# Mutating a minibinder against a cupin from Mycoplasmatota

Target, a cupin from Mycoplasmatota: MKLYDTYDLLGIGYQKIFNFQSWRIAKLNYIKELDIQNLNFIECHHETDEIFVLIQGKCDMFILKEDSPKTFEHFSLETQKIYRIPKGVYHAHALSKDAQILIIEEDDTCDGNSHRVYLNEQEIKNLQLSTCGGN

Starting minibinder: GLSLAEQRRRVEERIARIMQQIAEIKAEGDDSEARKERLNEKAEQLVSAHLELRKIRLAMERERKAQQ

Modelled complex:
């Protein structure tokens, strides 16, 4: 009988690991949709903050500042830091192929309490040009 | 005028209503160009409402820190 559990951080894309009470821990690894070359949407969660912890690799974050036209604040995650994206804040992230990230958020986060906005071609180009994206 | 707390509450109510409207449009299940235009209009309203809410929350945080 085990006295503790262990979980591997390797995976593909977003995968829930476990929840305790209302929040869950998930892992986020590279998937082609999160490559800077393929990134085409921003998203917010209306009922949860979302916490990002970079374990290894690279993660570029884009936080929506203004609309019409859309402007973003860009930064690269650093290891040994915790980043909290408040509920209702539109964001996107681009991953290097070796990225490993922990995510903490409410376990009931779903399409019903989230919103994706797909970017037009000019917005995608501006986002790609503003980043040190990829490896 | 309205307090920051009341401004926040009103924007939050508007966000919830817009999200419900988006869910209803998605449940219609067609891919017509008119439906896509309606979804885009609602998406713009929702983004604007969240940006407004962010400004209100930052103002409330400034007031809280000023009282420390």
């Amino acid at each position: 009988m085990k006295l503790y559990d262990t979980y591997d951080l390797l995976g593909i894309g977003y995968q829930k690991i476990f929840n305790f009470q209302s929040w869950r821990i998930a892992k986020l690894n590279y998937i082609k949709e999160l490559d800077i070359q393929n990134l085409n949407f921003i998203e917010c969660h209306h009922e949860t903050d979302e916490i990002f912890v970079l374990i290894q690799g690279k993660c570029d974050m884009f936080i929506l500042k203004e609309d019409s036209p859309k402007t973003f604040e860009h930064f690269s995650l650093e290891t040994q830091k915790i980043y909290r994206i408040p509920k209702g804040v539109y964001h996107a992230h681009a991953l290097s192929k070796d990225a490993q990230i922990l995510i903490i958020e409410e376990d009931d986060t779903c399409d019903g309490n989230s919103h994706r906005v797909y970017l037009n071609e000019q917005e995608i180009k501006n986002l790609q040009l503003s980043t040190c994206g990829g490896n | 005028g309205l307090s920051l707390a009341e401004q926040r509450r009103r924007v939050e109510e508007r966000i919830a209503r817009i999200m419900q409207q988006i869910a209803e449009i998605k449940a219609e299940g067609d891919d017509s160009e008119a439906r896509k235009e309606r979804l885009n209009e609602k998406a713009e309203q929702l983004v604007s409402a969240h940006l407004e809410l962010r400004k209100i929350r930052l103002a409330m945080e400034r007031e809280r820190k000023a009282q420390q």

The structures and binding effects described here, however plausible, were computed and not measured.

## 1. A43D

Binder Ala43, on helix 2, only grazed target His115. The A43D mutant showed enhanced predicted binding and became the working design.

Asp43 lay against His115 and formed a hydrogen bond with it. A carboxylate is a natural partner for histidine, and this pairing apparently outweighed the contacts lost elsewhere, with target His46 and the backbone of Lys87 and Gly88.

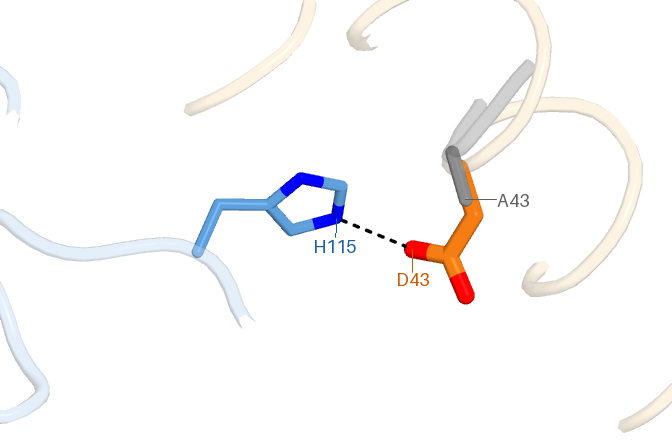
A43D beside target His115, with the old side chain in gray, the new one in orange and target residues in blue. In every panel, a dashed line is a polar contact in that particular model; the discussion ignores those that don't recur across predictions.

## 2. M19L

Binder Met19, on helix 1, rested against target His46. The M19L variant's predicted engagement with the target faded, and Met19 was kept.

Leucine still touched His46, so the contacts did not explain the decline. Unbranched, flexible methionine may have fitted the ring better.

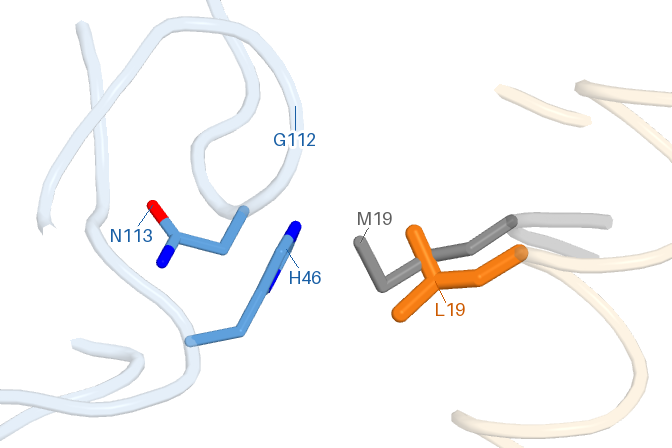
M19L with target His46, Gly112 and Asn113.

## 3. E44I

Binder Glu44, on helix 2, made only marginal contact with target Asp67. When E44I was introduced into the working design, predicted binding was essentially unchanged, and the mutation was not retained.

Isoleucine was just as peripheral, which probably explained why removing a negative charge near Asp67 mattered so little.

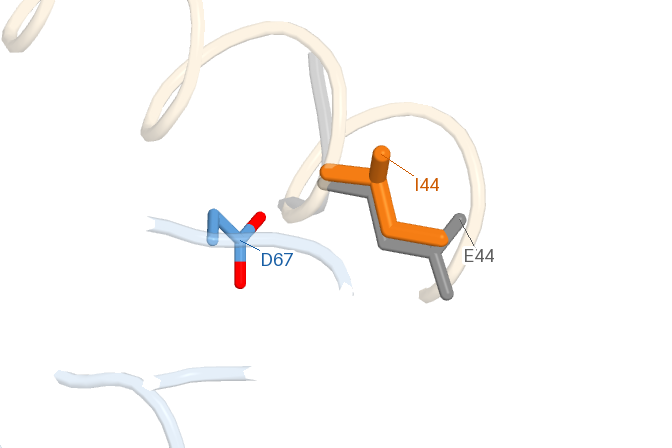
E44I near target Asp67.

## 4. I22A

Binder Ile22, on helix 1, brushed target His115. Computed binding with I22A held, and the working design stayed as it was.

Alanine had no persistent target contact, while binder Arg57 regained a hydrogen bond to the backbone of target Lys87. The light touch of Ile22 appeared dispensable.

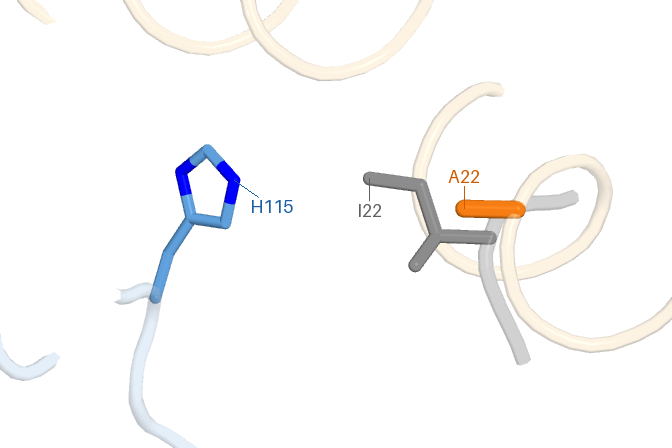
I22A near target His115.

## 5. L51I

Binder Leu51, on helix 2, packed against target Leu64, Glu66 and Asp67. The L51I variant was predicted to bind about as tightly as the working design and was set aside.

Isoleucine covered the same residues, suggesting that either aliphatic isomer fitted. Binder Arg54 and Arg57 gained hydrogen bonds to the backbone of target Lys65 and Lys87, respectively, without evident benefit.

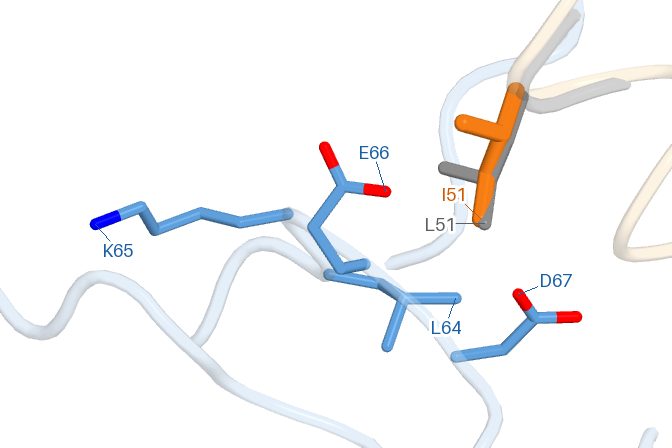
L51I with target Leu64, Lys65, Glu66 and Asp67.

## 6. I15V/S48N

Neither binder Ile15, on helix 1, nor Ser48, on helix 2, had a lasting target contact. The I15V/S48N mutant preserved predicted binding, and neither mutation was carried forward.

Val15 remained clear of the target, Asn48 just reached target Asp67, and binder Glu44 came close to that same negative charge. These changes at the rim either mattered little or offset one another.

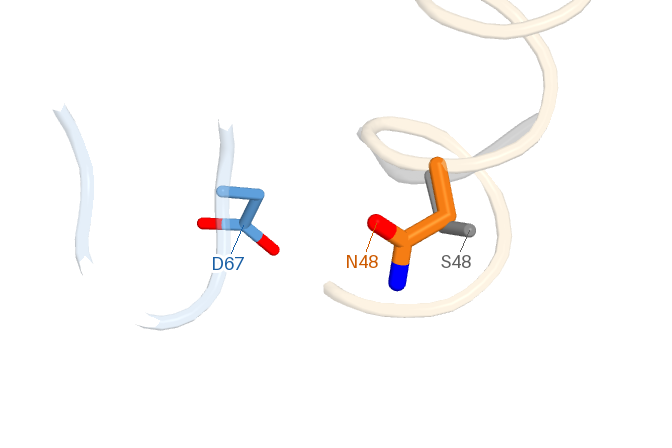
S48N near target Asp67.

## 7. V47L

Binder Val47, midway along helix 2, sat against target Asp67 and Tyr90. The V47L variant's predicted engagement with the target fell sharply, so valine stayed.

The variant could not be placed reliably on the target, leaving no contacts to interpret. Leucine reaches farther than valine and may have overfilled a tight space.

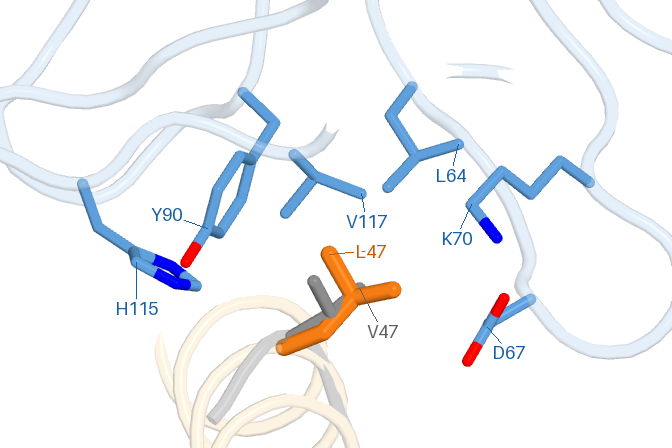
V47L among target Leu64, Asp67, Lys70, Tyr90, His115 and Val117.

## 8. L46F/L51W

Binder Leu46, on helix 2, leaned on target His115, and Leu51 covered target Leu64, Glu66 and Asp67. When L46F/L51W was introduced, predicted binding was greatly weakened, and the pair was discarded.

No dependable model of the complex emerged. Two large rings could have crowded the helix away from the target, but the loss could not be assigned to either one.

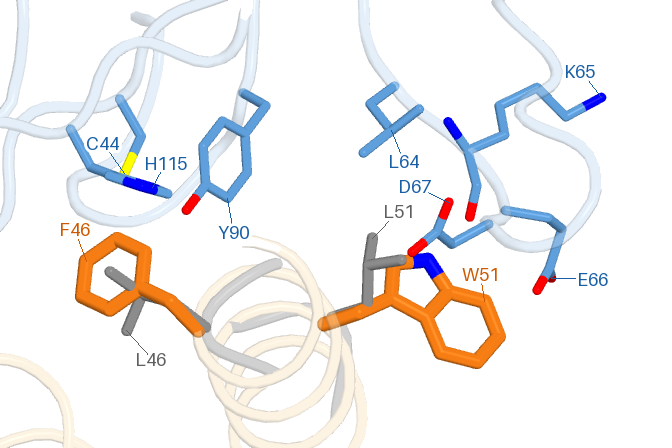
L46F/L51W laid onto the earlier design's pose, with target Cys44, Leu64, Lys65, Glu66, Asp67, Tyr90 and His115.

## 9. D43I

Binder Asp43 packed against target His115 and shared a hydrogen bond with it. Modelled binding with D43I worsened greatly, and aspartate remained.

The binding arrangement became uncertain. Isoleucine cannot form that hydrogen bond, but neither could the original alanine, which had been tolerated. Its branched, nonpolar bulk was therefore a likely further problem.

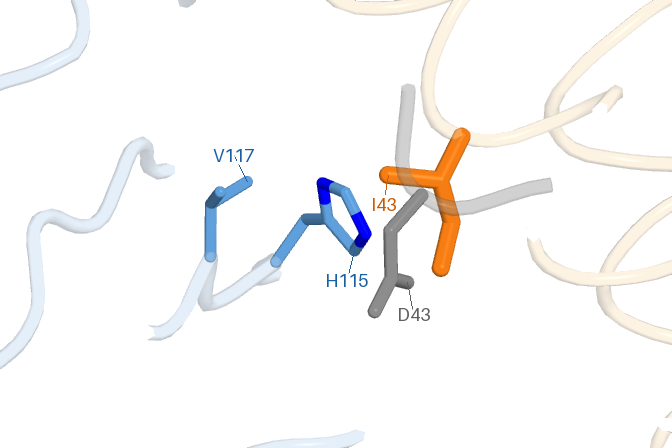
D43I with target His115 and Val117.

## 10. L46M/R54M

On helix 2, binder Leu46 contacted target His115, and Arg54 lay against target Pro86. The L46M/R54M variant was expected to bind more tightly and became the working design.

Met46 reached both target His46 and His115, while Met54 only skimmed target Leu64 and Lys65. Binder His50 and Arg57 recovered their hydrogen bonds to the backbone of target Gly88 and Lys87, respectively. Wider packing at position 46 or removal of a positive charge near the target's lysines could have helped, but this variant could not distinguish them.

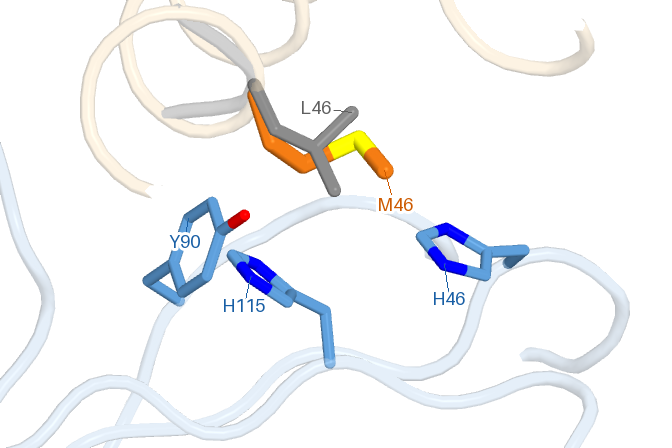
L46M with target His46, Tyr90 and His115.

## 11. L51F

Binder Leu51 spanned target Leu64, Glu66 and Asp67. The L51F mutant showed diminished predicted binding and was dropped.

Phenylalanine lay against Lys65 and Glu66, giving up Leu64 and Asp67. Since isoleucine had been accepted, shape seemed to matter as well as hydrophobicity, with a flat ring fitting less well than a compact aliphatic group.

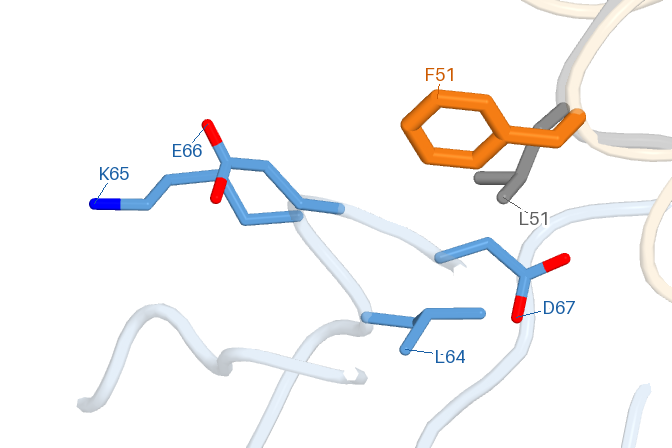
L51F with target Leu64, Lys65, Glu66 and Asp67.

## 12. R57Q

Binder Arg57, on helix 2, lay along target Lys87 and donated a hydrogen bond to its backbone, despite their like charges. The R57Q variant's computed engagement with the target weakened, so arginine was kept.

The shorter glutamine held no stable target contact. Arginine's reach, packing and backbone bond were apparently worth more than the repulsion cost.

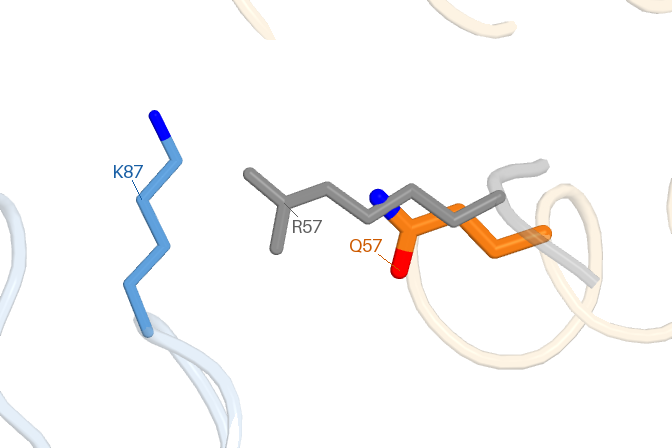
R57Q near target Lys87.

## 13. M46L

Binder Met46 bridged target His46 and His115. When M46L restored the original leucine, predicted binding was left about the same, and the working design kept methionine.

Leucine touched only His115, and binder Lys55 gained a salt bridge to target Glu66. Because this variant still carried Met54, it suggested that R54M had supplied most of the gain from L46M/R54M, even though Met54 had made little direct contact.

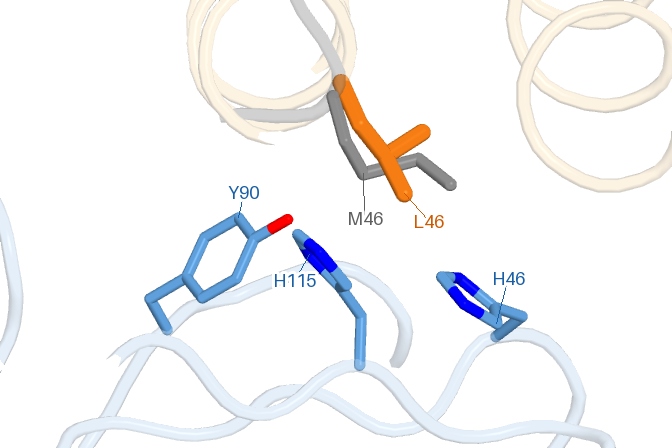
M46L with target His46, Tyr90 and His115.

## 14. H50N

Binder His50, on helix 2, was set among target Cys44, His46, Gly88 and Tyr90, with hydrogen bonds to His46 and the Gly88 backbone. Predicted binding with H50N improved, and this variant became the working design.

Asn50 gave up Cys44 and the backbone bond, but formed hydrogen bonds with both His46 and Tyr90 while packing against Gly88 and Tyr90. Binder Ile15 also settled onto target His46. The smaller amide, able to donate and accept at once, probably matched this polar site better than the ring had.

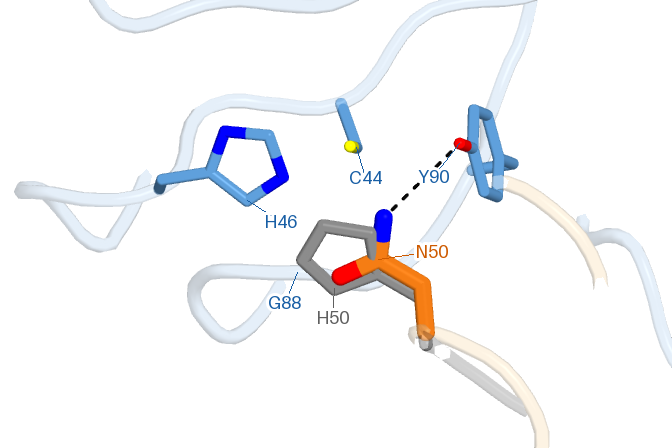
H50N with target Cys44, His46, Gly88 and Tyr90.

## 15. L51E

Binder Leu51 packed against target Leu64 and the acidic pair Glu66 and Asp67. The L51E variant was predicted to bind far less tightly than the working design and was not adopted.

Glutamate retained only a faint contact with Glu66. It probably paid twice, losing hydrophobic packing on Leu64 and bringing a negative charge toward two others.

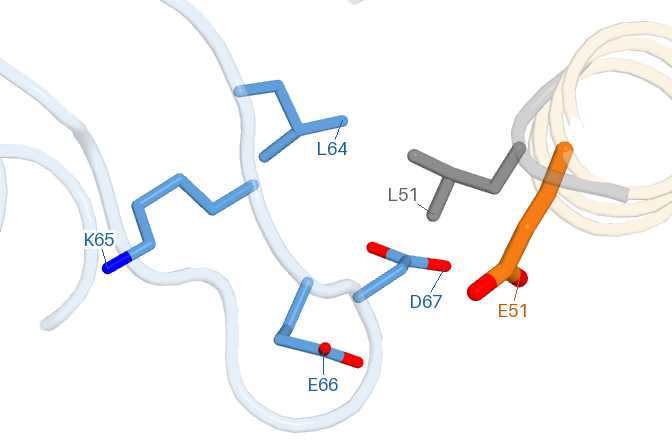
L51E with target Leu64, Lys65, Glu66 and Asp67.

## 16. D43Y/L51H

Binder Asp43 formed a hydrogen bond with target His115, and Leu51 rested on target Leu64, Glu66 and Asp67. The D43Y/L51H mutant showed greatly diminished predicted binding, and the working design was unchanged.

No trustworthy bound structure was obtained. Tyrosine added bulk where isoleucine had been poorly tolerated, and histidine put a polar ring where aliphatic side chains had done best. Either or both could have been responsible.

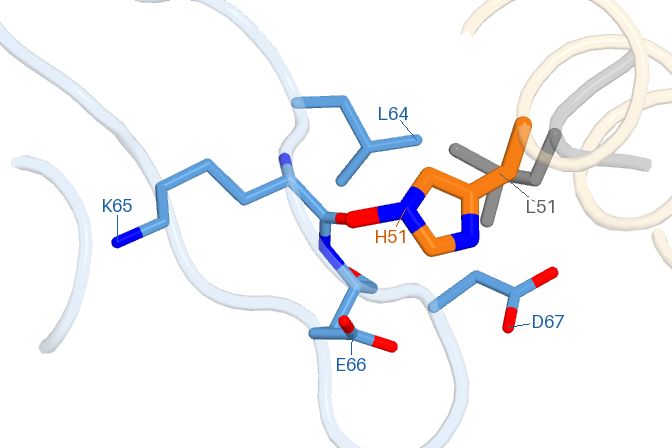
L51H with target Leu64, Lys65, Glu66 and Asp67.

## The best design and what the target favored

The best design carried A43D/L46M/H50N/R54M. It was predicted to bind far better than the starting minibinder, with a confidently modelled interface.

Final sequence: GLSLAEQRRRVEERIARIMQQIAEIKAEGDDSEARKERLNEKDEQMVSANLELMKIRLAMERERKAQQ

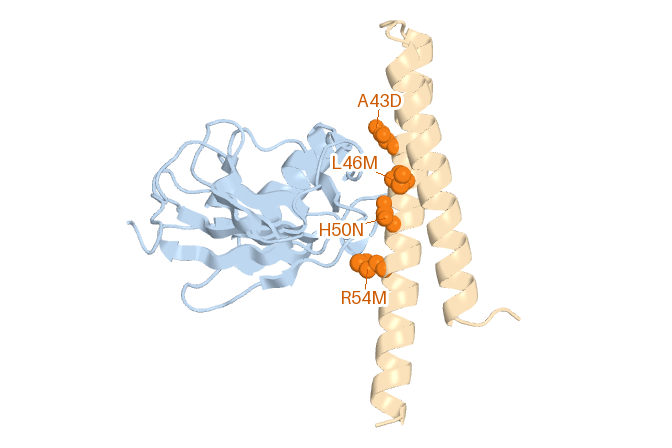
The final complex, with the target in pale blue, the binder in pale orange and side chains that differ from the start as orange spheres.

The predictions favored an interface carried mainly by binder helix 2, with two compact polar residues: aspartate at position 43 for target His115, and asparagine at 50 for target His46 and Tyr90. Around them, modest nonpolar side chains fared best. These were methionine or leucine at 46 against target His115, valine at 47 against target Asp67 and Tyr90, and leucine or isoleucine at 51 against target Leu64, Glu66 and Asp67.

Farther along the helix, methionine appeared preferable to arginine at 54, whereas position 57 favored arginine's reach to the backbone of target Lys87. Binder Lys55 formed a salt bridge with target Glu66, though its value was not tested directly. From helix 1, Ile15 and Met19 covered target His46, with methionine preferred to leucine at 19. Binder positions 22, 44 and 48 seemed permissive.

The predictions argued against shortening binder Arg57 and, above all, against branched nonpolar bulk at 43, a longer side chain at 47, and an aromatic ring or a negative charge at 51.